User: The target is a ribonuclease P protein component from Syntrophotalea: MKTLGFSLSRCSKIRCSDEYRRLRRNGRRRHTRNFIIYTQLRENSGPARLGLTVSRKVGRAVTRNRVKRLLREFFRLHQSFIGCGQDVSIVAKPGAANLDYWQICDELAFLFRPDIVEKSP
The starting binder is a nanobody: QVKLEESGGGLVQAGGSLRLSCAASGRTDSIHTMGWFRQTPGKERELVAAIFIRSGSPHYADSVKGRFTISRDNAKSTVYLQMNSLKPEDTAVYYCAATDPDDMALYWGPGTQVTVSS

Folding the sequences together gives this model.
Amino acid sequence: MKTLGFSLSRCSKIRCSDEYRRLRRNGRRRHTRNFIIYTQLRENSGPARLGLTVSRKVGRAVTRNRVKRLLREFFRLHQSFIGCGQDVSIVAKPGAANLDYWQICDELAFLFRPDIVEKSP
Amino acid sequence: QVKLEESGGGLVQAGGSLRLSCAASGRTDSIHTMGWFRQTPGKERELVAAIFIRSGSPHYADSVKGRFTISRDNAKSTVYLQMNSLKPEDTAVYYCAATDPDDMALYWGPGTQVTVSS
Repeated sequence: MKTLGFSLSRCSKIRCSDEYRRLRRNGRRRHTRNFIIYTQLRENSGPARLGLTVSRKVGRAVTRNRVKRLLREFFRLHQSFIGCGQDVSIVAKPGAANLDYWQICDELAFLFRPDIVEKSP
Repeated sequence: QVKLEESGGGLVQAGGSLRLSCAASGRTDSIHTMGWFRQTPGKERELVAAIFIRSGSPHYADSVKGRFTISRDNAKSTVYLQMNSLKPEDTAVYYCAATDPDDMALYWGPGTQVTVSS
């Protein structure tokens, strides 16, 4: 069975500066080798949303656009794996310019655990 | 197009084991990620385990970590879910899912019932 209703629309994007600021101030932050990732579970249900920051530190426009495209492809295909209600902001570090799609998947796979809350011993 | 078919479900006593299989057919060479979801009546599907097909890197929900193992056989285009130490709360319909970035599509199998009796 193929799910044709898998959304590709802009409703899956973080849309305004205030939402970005709240996520960065209040969300959980995680560093990977090539990204800084902020996550926060919204009060409302709805599809997971994505925000991207790929600055000139990553490279020229062609390189930055490639990194953005690969990150969007990862998110669109794995939105169900990430889970409802998650806001995700990804800030690319300079090394992201050298990643292929599979390397991006490996670095972002921790997002497949939306229900996991690590407890202190 | 990709078609997914699950097998291996059934009835088992608590503490027992089952092995689910999901065979992918059709245009399988572009599948990037496969996984298992489960659903009980009245609840949304939840991710159980996922695996990246090329790297073999697995990921698990906390509720099954240490008890379930996802694995792959790329030659057969098949993924497996070994479910050990089963609990009644594992009772659900288990669905195989696969992503195909060439089609920008998420495919689902029809599901297989797993019932764990106390």
How does it sit?

Advisor: Numbering each chain sequentially, the binder's CDR1 and CDR2 lie against a target helix bearing Tyr101, Trp102, Cys105, Ala109 and Phe112. CDR3 meets the target's Arg76, Leu77 and Phe81, while framework residues help cover Phe81 and reach the target's N-terminal strand. Every structure and binding outcome here comes from computation, not measurement.

User: The binder's Tyr107, in CDR3, has no steady target contact. Is Tyr107→Gly an upgrade or a downgrade?

Advisor: A large predicted downgrade. The mutant cannot be placed on the target with confidence. Contacts don't explain this, though glycine may loosen the end of CDR3.

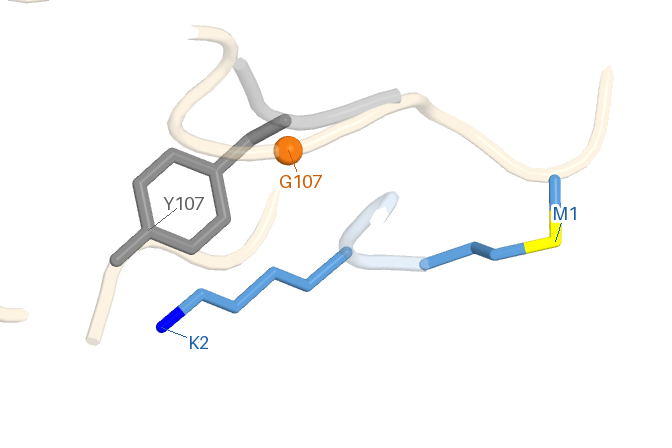
Tyr107→Gly, overlaid on the earlier pose near target Met1 and Lys2, with the old side chain gray, the new orange and the target blue. In every panel, a dashed line is a polar contact in that particular model; the description keeps to bonds found in a majority of the models.

User: His32, in the binder's CDR1, rests against target Tyr101 and Trp102. Which way does His32→Val shift affinity?

Advisor: Upward; predicted affinity rises. Valine keeps those contacts and adds target Cys105, although binder Phe52 leaves target Asp106. A compact, nonpolar side chain probably suits this hydrophobic patch better than a polar ring. The mutant becomes the running best.

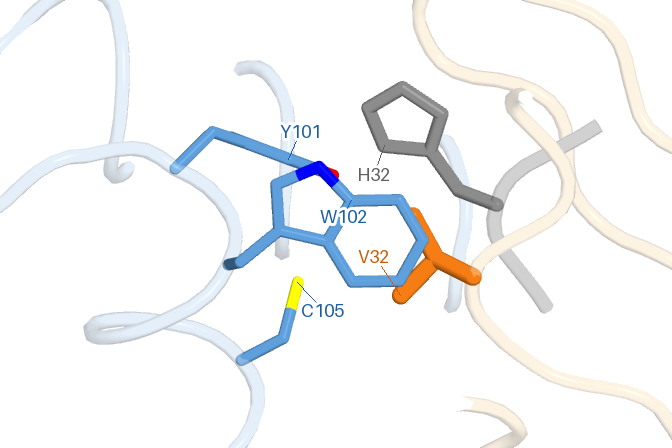
His32→Val beside target Tyr101, Trp102 and Cys105.

User: In the binder's CDR2, Arg54 lies on target Trp102 and Ser55 grazes target Asp106. Suppose Arg54→Phe/Ser55→Asp were introduced. What would happen?

Advisor: Binding would probably weaken sharply, and no reliable pose emerges. The pair removes a positive charge and puts a negative one near the target's Asp106. Either edit could be responsible.

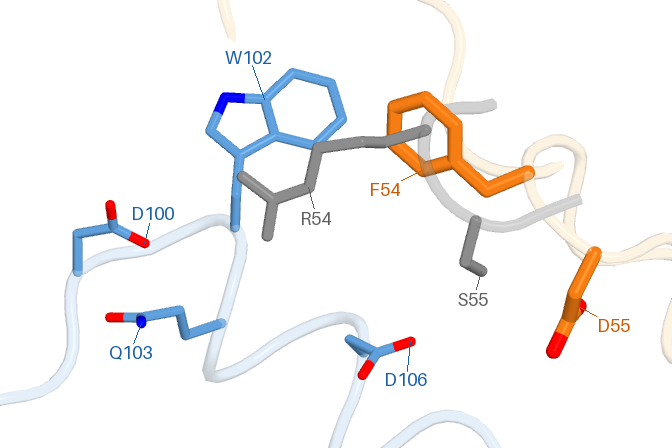
Arg54→Phe/Ser55→Asp near target Asp100, Trp102, Gln103 and Asp106.

User: The binder's Phe52, in CDR2, contacts target Cys105, Ala109 and Phe112. Tell me plainly whether Phe52→Tyr helps or harms.

Advisor: It harms predicted binding. Tyrosine touches the same residues, so contacts don't show why. Its added hydroxyl may be awkward to fit into a tight, largely nonpolar site.

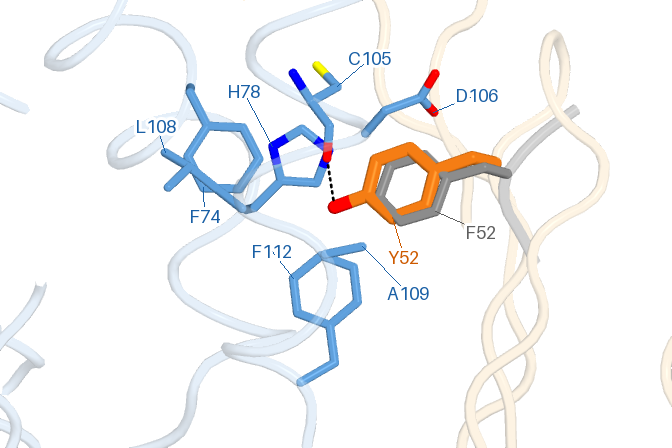
Phe52→Tyr among target residues including Cys105, Ala109 and Phe112.

User: In the binder's CDR3, Asp100 brushes target Leu77, and Leu106 hydrogen-bonds to target Thr3, backbone to backbone. Is Asp100→Asn/Leu106→Tyr an upgrade?

Advisor: No, a predicted downgrade. Asparagine still brushes Leu77. Tyrosine keeps the Thr3 bond, touches target Phe6, Leu77 and Ser80, and bonds to the backbone of Leu77 and Gln79. However, binder Met104 loses Leu77, and binder Asp62 approaches the like-charged target Asp115. Those shifts may outweigh the gains, but neither edit can be singled out.

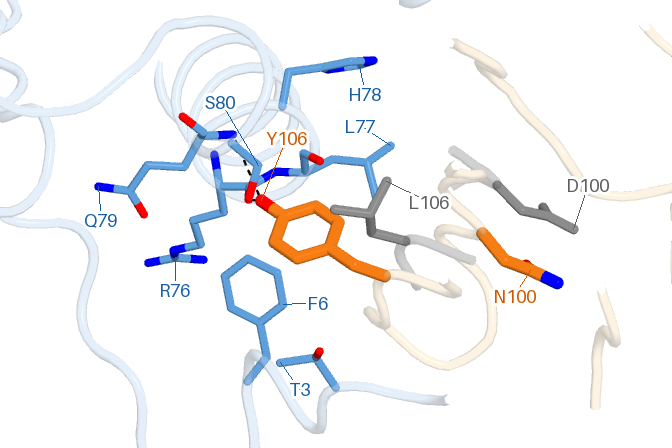
Asp100→Asn/Leu106→Tyr near target Thr3, Phe6, Leu77, Gln79 and Ser80.

User: The running best still has Arg54 on target Trp102. Is Arg54→Thr an upgrade or a downgrade?

Advisor: A severe downgrade in the prediction, with no dependable pose. Threonine is short and uncharged, so it presumably cannot replace a long, positive side chain lying against an aromatic ring.

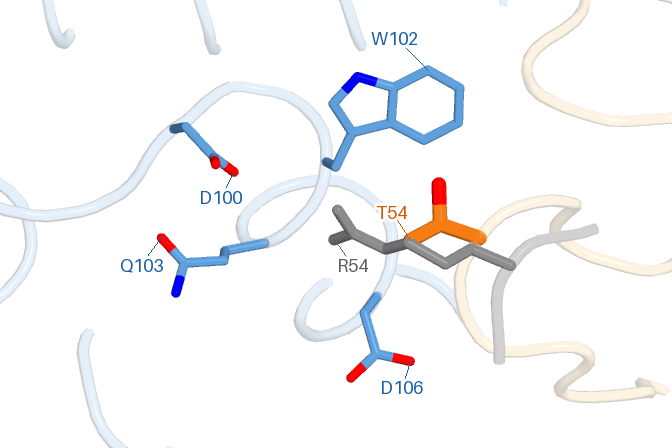
Arg54→Thr near target Asp100, Trp102, Gln103 and Asp106.

User: Binder Ser55 only skims target Asp106, as binder Asp100 does target Leu77. Which way does Ser55→Thr/Asp100→Asn move affinity?

Advisor: Neither way; affinity is likely about unchanged, so the running best stays. Both contacts remain marginal, and binder Val32 loses target Tyr101. Tolerance of this pair hints that tyrosine at 106 was the trouble in the earlier Asn100 mutant, without isolating it.

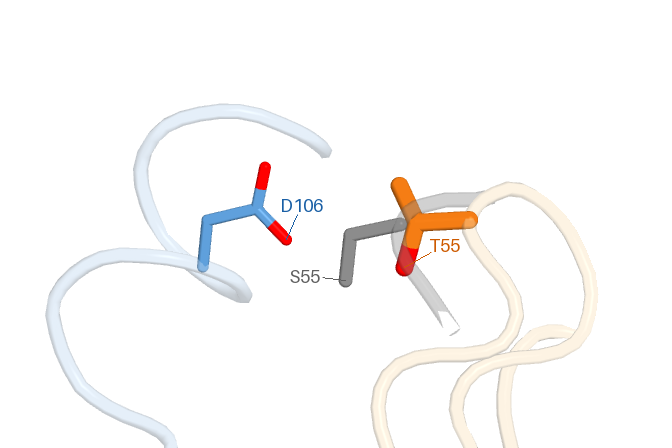
Ser55→Thr beside target Asp106.

User: Asp103, in the binder's CDR3, has no steady partner, while Leu106 has its backbone bond to target Thr3. What would Asp103→Ser/Leu106→Lys do?

Advisor: Binding would probably weaken. Serine finds no steady partner either, and lysine bonds to target Ser80 while the Thr3 bond disappears. Binder His59 gains target Arg113, but binder Met104 and Trp108 lose target Leu77 and Met1, respectively. The pair seems to loosen the hold on the N-terminal strand.

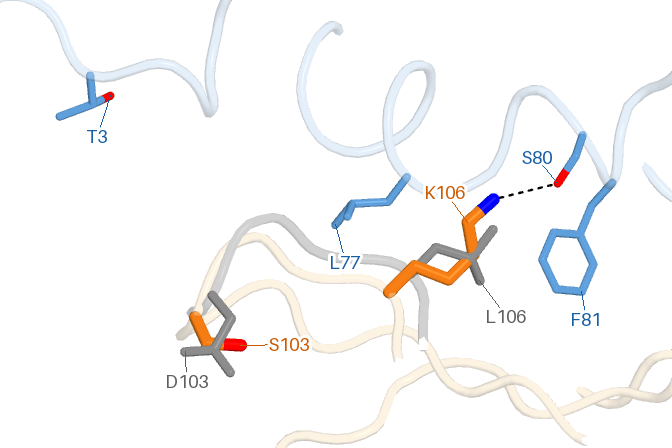
Asp103→Ser/Leu106→Lys near target Thr3, Leu77, Ser80 and Phe81.

User: The binder's His59, in CDR2, touches target Ala109 and Phe112; its Pro101, in CDR3, touches target Leu77 and Tyr101. Does His59→Val/Pro101→Thr help or harm?

Advisor: It helps predicted binding, and both edits join the running best. Valine keeps histidine's partners and adds target Arg113, while threonine only grazes proline's. The gain comes despite binder Asp62 meeting target Asp115. Valine may suit the nonpolar patch, or threonine may relax CDR3; the credit cannot be divided.

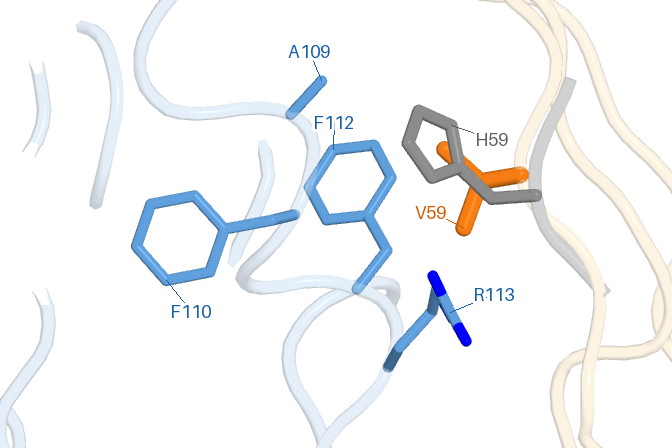
His59→Val beside target Ala109, Phe110, Phe112 and Arg113.

User: Binder Val32 sits against target Tyr101, Trp102 and Cys105. On this new background, is Val32→His an upgrade?

Advisor: No, a large predicted downgrade. Histidine touches Trp102 and Cys105 but loses Tyr101. Valine comes out ahead on both backgrounds, which suggests that this spot prefers a small hydrophobic group.

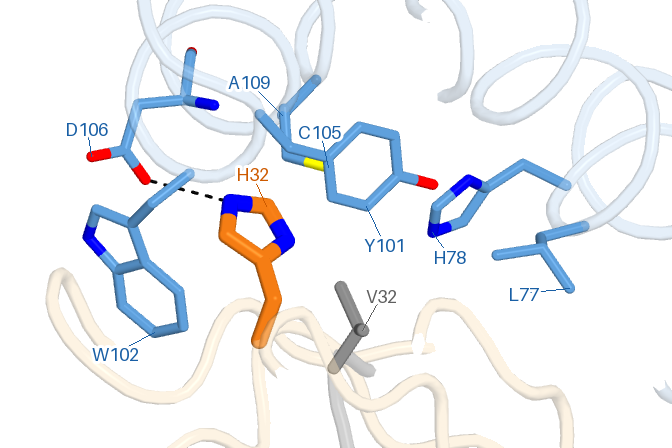
Val32→His among target residues including Tyr101, Trp102 and Cys105.

User: Binder Phe52 still contacts target Cys105, Ala109 and Phe112. Is Phe52→Leu an upgrade or a downgrade?

Advisor: A predicted upgrade, carried into the running best. Leucine keeps Cys105 and Ala109 and trades Phe112 for target Asp106. It stays hydrophobic with less bulk, which may let CDR2 settle more comfortably against the helix.

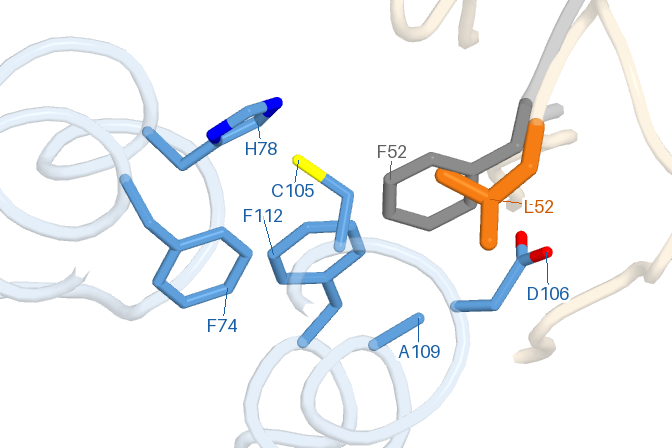
Phe52→Leu near target Cys105, Asp106, Ala109 and Phe112.

User: In the binder's CDR3, Thr99 nestles among target Leu77, His78 and Phe81, hydrogen-bonding to His78. Binder Tyr107 now touches and hydrogen-bonds to target Lys2. Which way does Thr99→Asp/Tyr107→Phe shift affinity?

Advisor: Steeply downward, by prediction. Aspartate keeps Leu77 and Phe81 but loses His78, and phenylalanine has no steady contact. Binder Asp103 also loses a salt bridge to Lys2, Ala105 its contact with Lys2, and Met104 a backbone bond to target Gly5. A charge among nonpolar residues or the missing tyrosine hydroxyl could each contribute.

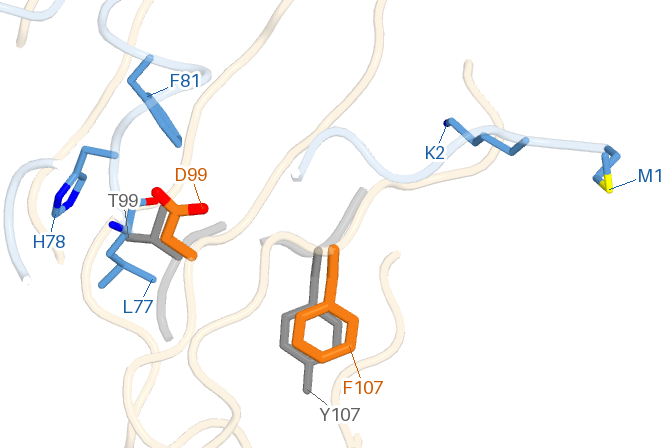
Thr99→Asp/Tyr107→Phe near target Met1, Lys2, Leu77, His78 and Phe81.

User: Binder Arg54 remains on target Trp102. Suppose Arg54→Lys were introduced.

Advisor: Probably little change at all, and arginine stays. Lysine also lies on Trp102. Since both mutants without a long, positive side chain here lose their pose, a cation–aromatic interaction is a plausible common thread.

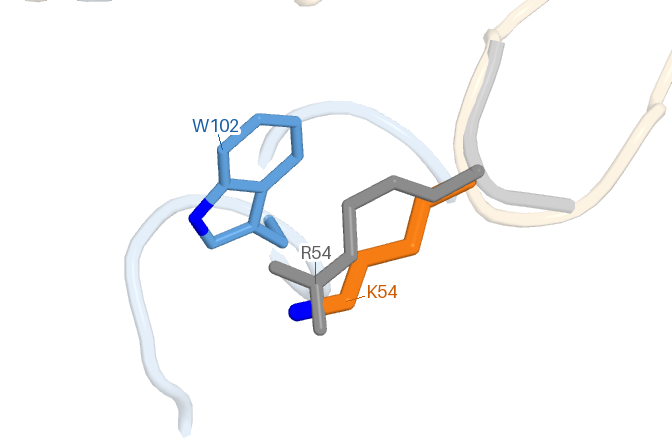
Arg54→Lys beside target Trp102.

User: Binder Leu52 touches target Cys105, Asp106 and Ala109. Does Leu52→Trp help or harm?

Advisor: It greatly harms predicted binding. Tryptophan gives up Asp106 and reaches target Phe74, His78 and Phe112, while binder Thr101 gains target Tyr101. Broader contact need not mean better fit: leucine outdoes phenylalanine, and both larger rings fare poorly, suggesting limited room.

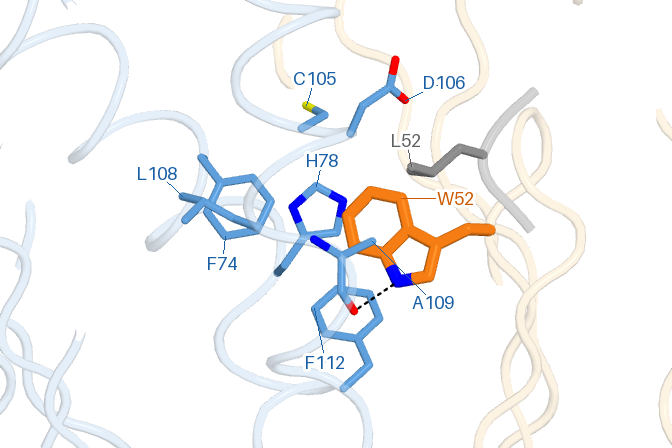
Leu52→Trp near target Phe74, His78, Cys105, Ala109 and Phe112.

User: Gly35, in the binder's CDR1, makes only faint contact with target Phe81. Is Gly35→Asn an upgrade?

Advisor: No, a major predicted downgrade. Asparagine presses against Phe81 and binder Thr101 gains target Tyr101, but binder Thr33 loses its hydrogen bond to target His78 and binder Phe37 leaves target Ser80. The new side chain probably intrudes on space that Phe81 needs.

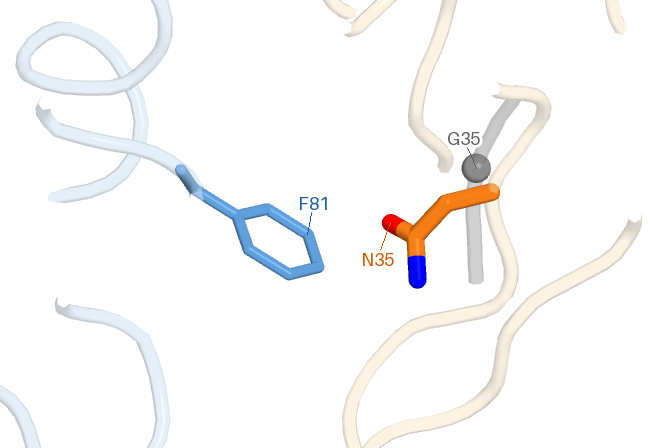
Gly35→Asn beside target Phe81.

User: Ala50, in the binder's CDR2, rests on target Phe81. Is Ala50→Ser an upgrade or a downgrade?

Advisor: Neither; a sideways move in the prediction, so alanine stays. Serine keeps the Phe81 contact, though binder Val59 loses target Ala109. It is probably small enough to fit without adding anything useful.

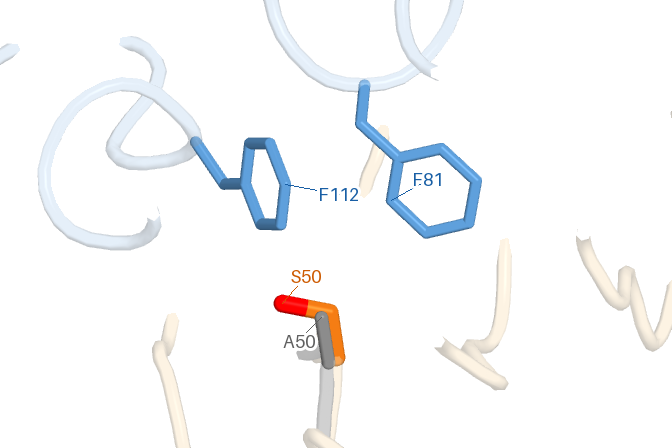
Ala50→Ser beside target Phe81 and Phe112.

User: Which design is best overall?

Advisor: The one carrying His32→Val/Phe52→Leu/His59→Val/Pro101→Thr. It has a confidently modelled interface and is predicted to bind far better than the start.
Its sequence is: QVKLEESGGGLVQAGGSLRLSCAASGRTDSIVTMGWFRQTPGKERELVAAILIRSGSPVYADSVKGRFTISRDNAKSTVYLQMNSLKPEDTAVYYCAATDTDDMALYWGPGTQVTVSS

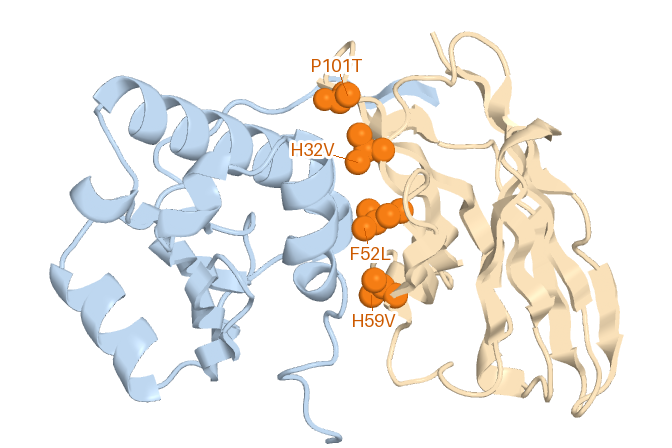
The whole final complex, with the target pale blue, the binder pale orange and the changed side chains as orange spheres.

User: What does this target want from a binder?

Advisor: Along the helix from target Trp102 to Phe112, the predictions favor modest hydrophobic side chains: binder Val32, Leu52 and perhaps Val59, whose edit is only seen alongside Thr101. Binder position 54 needs a long, positive side chain, arginine or lysine, against Trp102.

Around target Phe81, they favor glycine at binder position 35 and accept alanine or serine at 50, with framework Phe37 and Leu47 providing nonpolar cover. Binder Thr33 and Thr99 supply hydrogen bonds to target His78.

At the target's N-terminus, the modelled hold comes from backbone bonds made by binder Met104, Leu106 and Trp108, with binder Asp103 and Tyr107 engaging target Lys2.

The predictions argue against histidine at binder position 32, asparagine at 35, large rings at 52, losing the long cation at 54, and glycine at 107. Tyrosine or lysine at 106, aspartate at 99 and phenylalanine at 107 are also suspect, though each appears only in a double mutant.